# Tuning a nanobody against a Chloroflexota protein

The target is a pyridoxamine 5'-phosphate oxidase family protein from a Chloroflexota bacterium.

Target sequence: MDTPSVVKEFLAAHSTLTLATVNAHGMPQSAPLFFAAQDDGSLVFVSSAKSDHSLNVAATGRAAATVHHETWNWNEIAGVQMEGEVRLIPAGLEREKAWDAYSAKFPFVTEFESEVSRSEFYRFVPTWLRWIDNRVQFGFRQEVALRPPQPVTSGPGEQGNEG

Starting nanobody, numbered sequentially rather than by an antibody scheme: QVQLVESGGGSVQAGGSLRLSCAASGYTIINLPIAWFRQAPGKGDERVAVILPFFDVANYADSVKGRFTISQDNAKNTVYLQMNSLKPEDTALYYCASTGMNSPPDEYENWGQGTQVTVSS

In silico complex, binder last:
Amino acid sequence: MDTPSVVKEFLAAHSTLTLATVNAHGMPQSAPLFFAAQDDGSLVFVSSAKSDHSLNVAATGRAAATVHHETWNWNEIAGVQMEGEVRLIPAGLEREKAWDAYSAKFPFVTEFESEVSRSEFYRFVPTWLRWIDNRVQFGFRQEVALRPPQPVTSGPGEQGNEG
Amino acid sequence: QVQLVESGGGSVQAGGSLRLSCAASGYTIINLPIAWFRQAPGKGDERVAVILPFFDVANYADSVKGRFTISQDNAKNTVYLQMNSLKPEDTALYYCASTGMNSPPDEYENWGQGTQVTVSS
């Protein structure tokens, strides 16, 4: 099944996700990250490869992610909880596509294209999500198993095989 | 909701230095581009410097390159403009501004009130 429209719209309307990872000692860690969705339903974000969550991802290839509507009103609680696979995006066409999605969502980075487009971009591929929306009714939720996207290609003769 | 408050202006002799501060509230500076503008008497606005705090990258107007430095202190939620080798033509009202989250690079939505800098010959 593909990502529901309501979830796509929700992700487009929010700037950050919280990425949850597990370190070498089994301890959960989390960090907020600016993100953009790509057409294939994956999410891209920028982070230092030296950060704790990036080191955890390099070791496990897995993460959870959440995006939520911040509110003090219980009837307005809404958010998405995701599980998926995550990896660093190699230089080339895949990174260029990540830059295109990122800069479309955050157009203020375009003045700094030469610096930001070469940043360490990560790709999070959700395989499962839970949509929570108390605006429908208190406790409303919908769970979806997601179809994996096709591997990204870097043009003729190249492959990005991470997923 | 975003409020920007400048400080650090004053009078200085040519060749001197000043450091301006732009304190932000209602939003964390790491999430928005922050720029310094100036308006000299009888002139339009000039963007003199801009910083993307998350990426720690900056750009400058040609008129101030090598003399002005924009920087950030995330713990204080503050952006600075260090102005060295000041010239009389740097005399202006200096103010900071920020963009919105989805704005084009030159559309600033939030503006401070400004701090005066006067450079004497």

Every structure and binding outcome here is a model's prediction, and none has been measured in the lab.

## Trial 1: N31V

The binder's N31, in the CDR1 loop, rests against F34 on a strand of the target. N31V trades its polar amide for a branched hydrocarbon. The variant ranks worse than the starting design, which remains the parent sequence.

Valine still lies against F34, so the contacts do not explain the drop. An aromatic neighbour is evidently no guarantee that a greasier side chain will help.

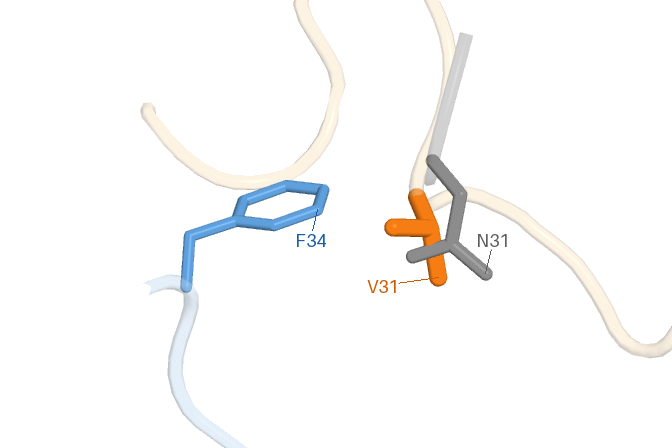
N31V beside target F34, with the old side chain in gray, the new one in orange and the target in blue. Each close-up shows one of several predicted models, with close polar atoms joined by dashes; only those that persist from model to model count as bonds in the text.

## Trial 2: N102I + S103F + P104I

Three consecutive CDR3 positions receive bulky hydrophobic residues. In the parent sequence, S103 makes a backbone-to-backbone hydrogen bond with target F108, N102 grazes target K105 and P107, and P104 also brushes P107. Predicted binding is far weaker, and the mutations are dropped.

The model can no longer place the nanobody with confidence. Added bulk and the loss of a proline may reshape the loop that presents the hydrogen bond, but no single mutation can be blamed.

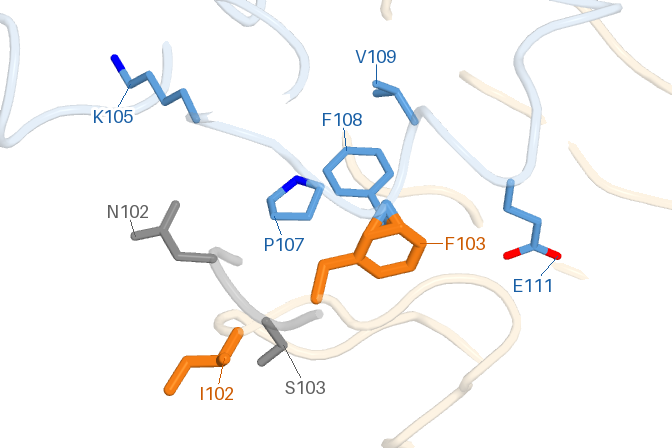
S103F and N102I with target K105, P107, F108, V109 and E111.

## Trial 3: L52Q

L52, in CDR2, nestles against the target's F108, V109 and F112. L52Q puts a polar amide in its place. This design ranks far lower, so leucine stays.

No reliable binding pose emerges. All three target side chains are nonpolar, so glutamine would probably give up hydrogen bonds to water without finding replacements among them.

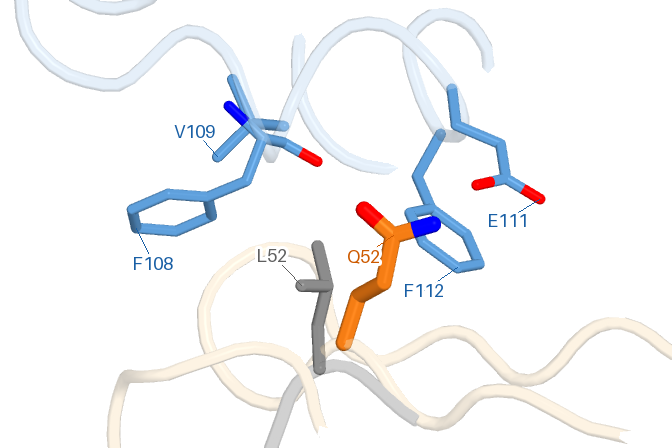
L52Q laid onto the parent's pose, with target F108, V109, E111 and F112.

## Trial 4: N31T + L52D + P105V

Each binding loop takes a mutation. N31 in CDR1 contacts target F34, L52 in CDR2 meets target F108, V109 and F112, and P105 in CDR3 skims target P107, F108, T110 and E111. Predicted affinity is much lower, and the parent sequence is kept.

The modelled complex is too uncertain to read contacts from. Given trial 3, a charged aspartate in the hydrophobic patch is the natural suspect, although the other two mutations may contribute.

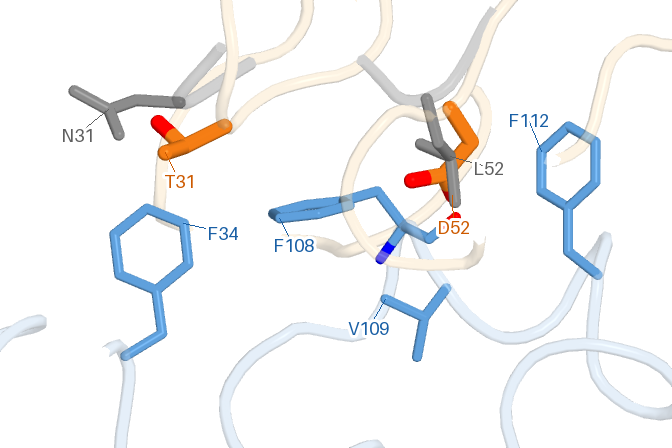
N31T and L52D superimposed on the parent's pose, with target F34, F108, V109 and F112.

## Trial 5: P33Q

The ring of P33, in CDR1, sits against the target's F108. P33Q replaces it with a longer, flexible, polar side chain. The result ranks far worse and is set aside.

The model finds no convincing way to dock this variant. Proline both restrains the backbone and offers a compact surface that pairs well with aromatic rings, and losing either property could matter here.

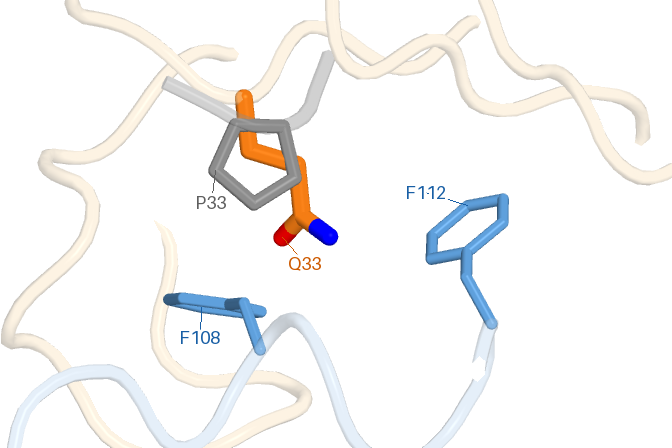
P33Q with target F108 and F112.

## Trial 6: V57P

V57, in CDR2, leans on target F112 and E115. V57P substitutes a nonpolar ring of similar size. Predicted binding is essentially unchanged, and the parent sequence keeps its valine.

Proline makes only glancing contact with F112 and no longer reaches E115. Perhaps valine's contacts are worth little, or perhaps a stiffer backbone makes up for their loss.

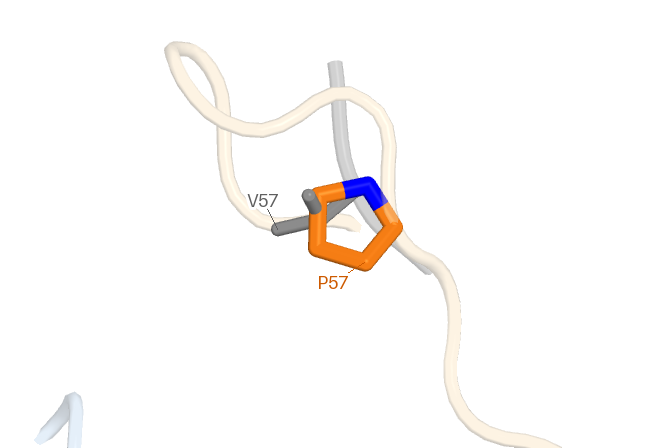
V57P, with the old binder laid onto the new pose and no target residue close enough to draw.

## Trial 7: L52Y

L52Y offers an aromatic ring to the patch that the CDR2 leucine covers: target F108, V109 and F112. The variant ranks much lower than the parent sequence and is discarded.

Its position on the target is unresolved. Although aromatic rings often pack well together, tyrosine is longer and more rigid than leucine and ends in a hydroxyl. The site probably selects for shape as well as hydrophobicity.

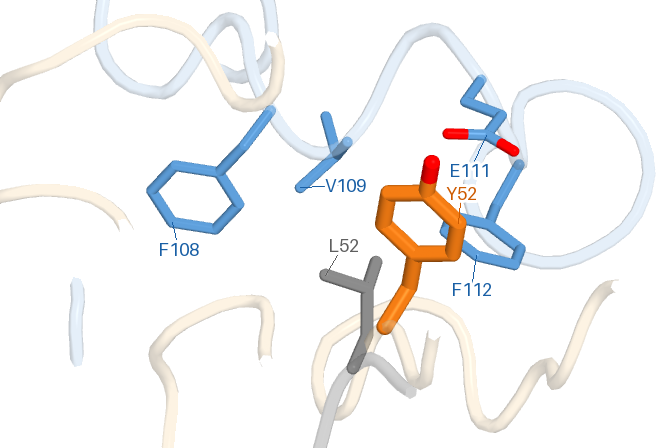
L52Y placed on the parent's pose, with target F108, V109, E111 and F112.

## Trial 8: L52F + F55Y + P105I

In CDR2, L52 touches target F108, V109 and F112, while F55 lies against target V46, Y102 and V116. The first gains a ring and the second a hydroxyl. Isoleucine replaces CDR3's P105, which lightly touches target P107, F108, T110 and E111. Together they make predicted binding far weaker, and none is kept.

There is no trustworthy pose to inspect. Crowding at position 52 would fit trial 7, but a buried hydroxyl at 55 or a looser CDR3 could also be responsible.

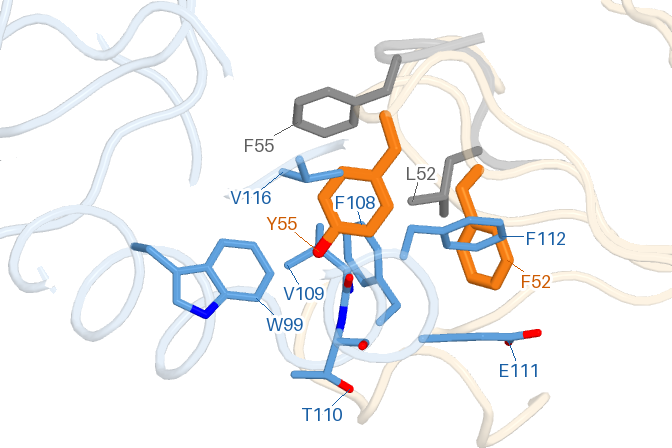
F55Y and L52F overlaid on the parent's pose, with target W99, F108, V109, T110, E111, F112 and V116.

## Trial 9: V50K

V50, in CDR2, only just reaches the target's E111 and F112. V50K introduces a long, positively charged side chain. Predicted affinity comes out far lower, so valine remains.

The model cannot settle on a bound arrangement. Lysine could in principle pair with E111, but that glutamate already forms a salt bridge with the binder's framework residue R47 and a hydrogen bond with its N59. Lysine may crowd this network or end up partly buried.

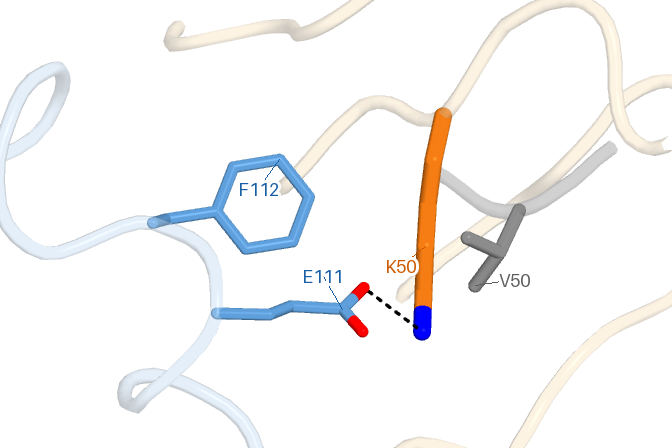
V50K with target E111 and F112.

## Trial 10: I30R + N31L + V57P

In CDR1, I30 brushes target F34 and N31 rests against it. They become arginine and leucine, while proline again replaces V57, the CDR2 neighbour of target F112 and E115. The combination ranks far worse, leaving the parent sequence in place.

No dependable complex is predicted. Because V57P alone makes little difference, suspicion falls on the CDR1 mutations, acting either by themselves or together with the proline.

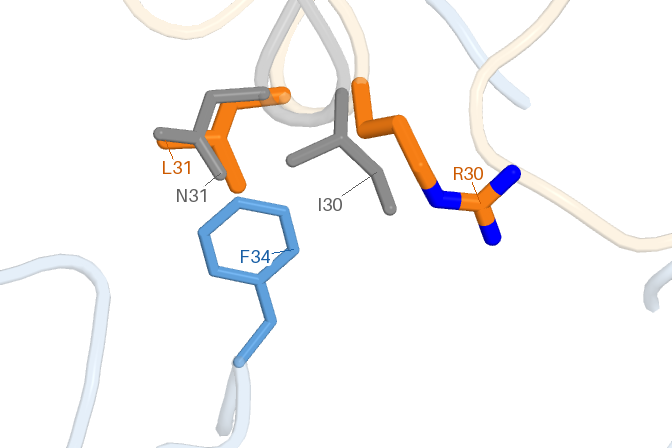
N31L and I30R laid onto the parent's pose, with target F34.

## Trial 11: S103M

S103 is the CDR3 residue whose backbone hydrogen-bonds to the backbone of target F108. S103M swaps its small polar side chain for a long, flexible, nonpolar one. The variant ranks higher and becomes the parent sequence.

Methionine keeps the same hydrogen bond and adds no steady contact, so its own contacts do not account for the gain. One possibility is that it subtly changes how the loop sits on the target.

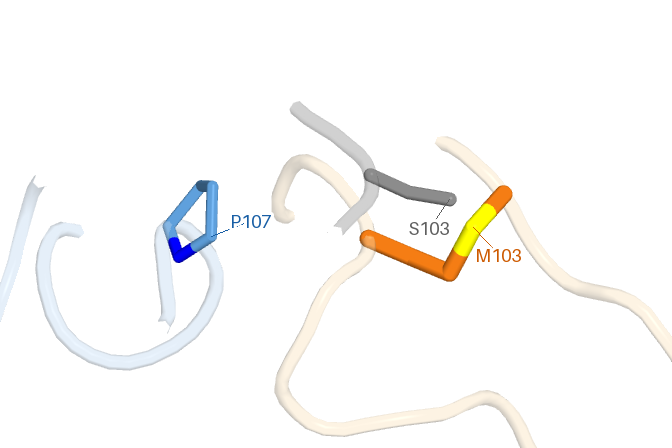
S103M with target P107.

## Trial 12: P105Y

In the new parent sequence, CDR3's P105 presses against target F108 and E111. P105Y exchanges its small ring for a large aromatic side chain. Predicted binding is weaker, and proline is retained.

Tyrosine meets the same two residues, so the contacts offer no clear cause. Proline's restraint on the loop may be worth more than tyrosine's extra surface.

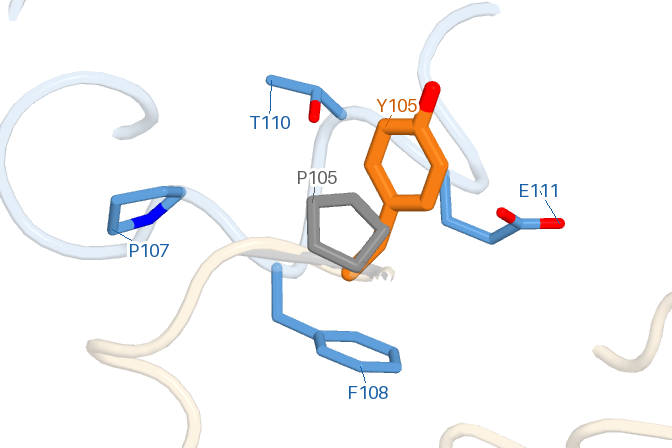
P105Y with target P107, F108, T110 and E111.

## Trial 13: P33K + G100E + N102S

Charged residues replace CDR1's P33, which sits against target F108, and CDR3's G100, which grazes it. Serine shortens N102, a CDR3 residue in faint contact with target K105, F106 and P107. The design ranks much worse and goes no further.

The nanobody's placement becomes uncertain. Charges around the nonpolar ring of F108 are plausibly costly, and losing P33 echoes trial 5, but the three effects cannot be separated.

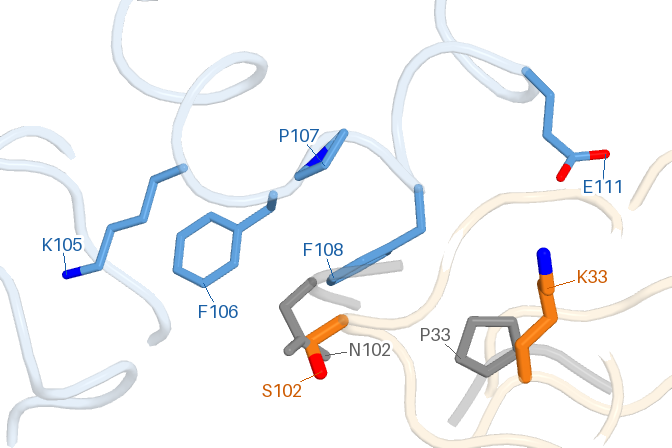
N102S and P33K with target K105, F106, P107, F108 and E111.

## Trial 14: T28P + F54Y + M103R

T28, in CDR1, has no lasting contact with the target. F54, in CDR2, lies against target F34, and M103, in CDR3, holds the backbone hydrogen bond to target F108. With proline, tyrosine and arginine in their respective places, predicted affinity is higher, and all three join the parent sequence.

Y54 still rests on F34 and now also hydrogen-bonds to its backbone. R103 preserves the bond to F108, while P28 makes no steady contact. Tyrosine's added hydrogen bond is an attractive explanation, since the ring packing survives, but F54Y is not tested alone.

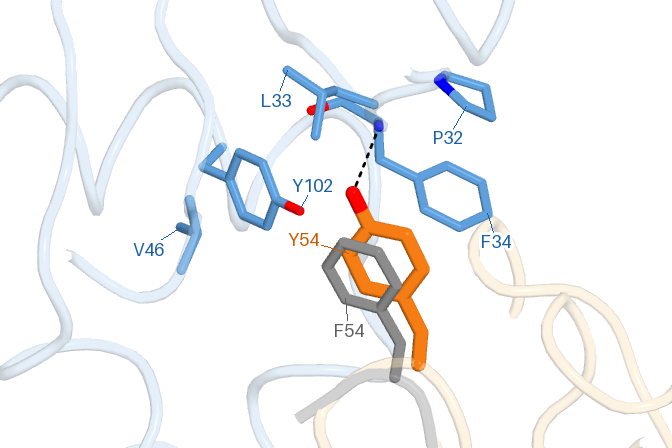
F54Y with target P32, L33, F34, V46 and Y102.

## Trial 15: L52R

CDR2's L52 still sits against target F108, V109 and F112. L52R gives it a longer side chain with a positive charge. Predicted binding is much weaker, and the parent sequence stands.

The model gives no credible pose. Arginine probably combines the drawbacks suggested by glutamine and tyrosine, being both too polar and too large for this patch.

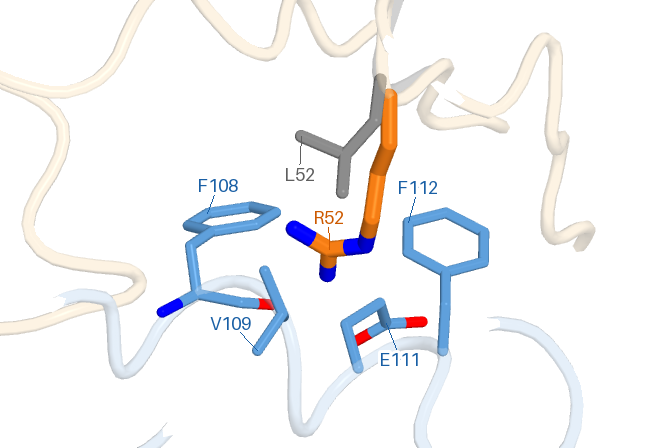
L52R superimposed on the parent's pose, with target F108, V109, E111 and F112.

## What this target wants from a binder

The best design comes from trial 14. It carries T28P + F54Y + S103R relative to the starting nanobody, ranks far better than that design, and has a confidently predicted interface.

Final sequence: QVQLVESGGGSVQAGGSLRLSCAASGYPIINLPIAWFRQAPGKGDERVAVILPYFDVANYADSVKGRFTISQDNAKNTVYLQMNSLKPEDTALYYCASTGMNRPPDEYENWGQGTQVTVSS

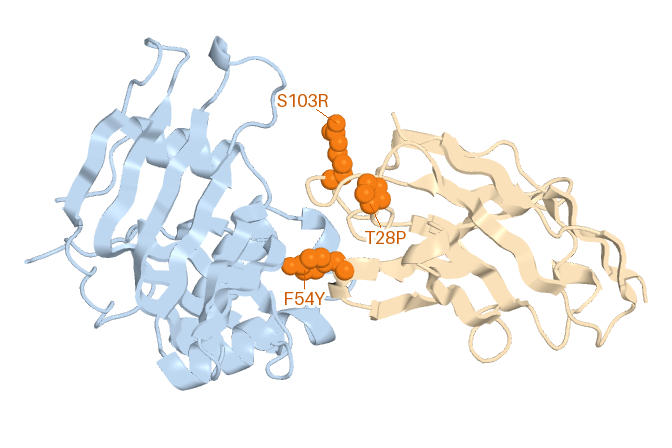
The whole final complex, with the target in pale blue, the binder in pale orange and side chains that differ from the start as orange spheres.

The predictions favor a close, largely nonpolar fit around target F108, V109 and F112. The binder's P33, V50, L52, T99, P105 and Y108 surround F108, while V57 and N59 help cover F112. Leucine is preferred at 52 over every alternative tried, as are proline at 33 and 105 and valine at 50. The binder's aromatic F55 extends this surface to target V46, Y102, V109 and V116.

The favored design also makes specific polar links. Binder R47 and N59 engage target E111, and the backbones of binder M101 and R103 bond to that of target F108. Serine, methionine and arginine at 103 all preserve its bond. Target F34 is met by binder N31, M101 and Y54, with the tyrosine supplying both a ring and a hydrogen bond.

The predictions argue against polar, charged or aromatic replacements for binder L52, lysine at 50, valine at 31, and giving up the prolines at 33 and 105. They favor leaving that core intact and exploring positions such as 54 and 103, where a side chain can change while the existing contact is kept.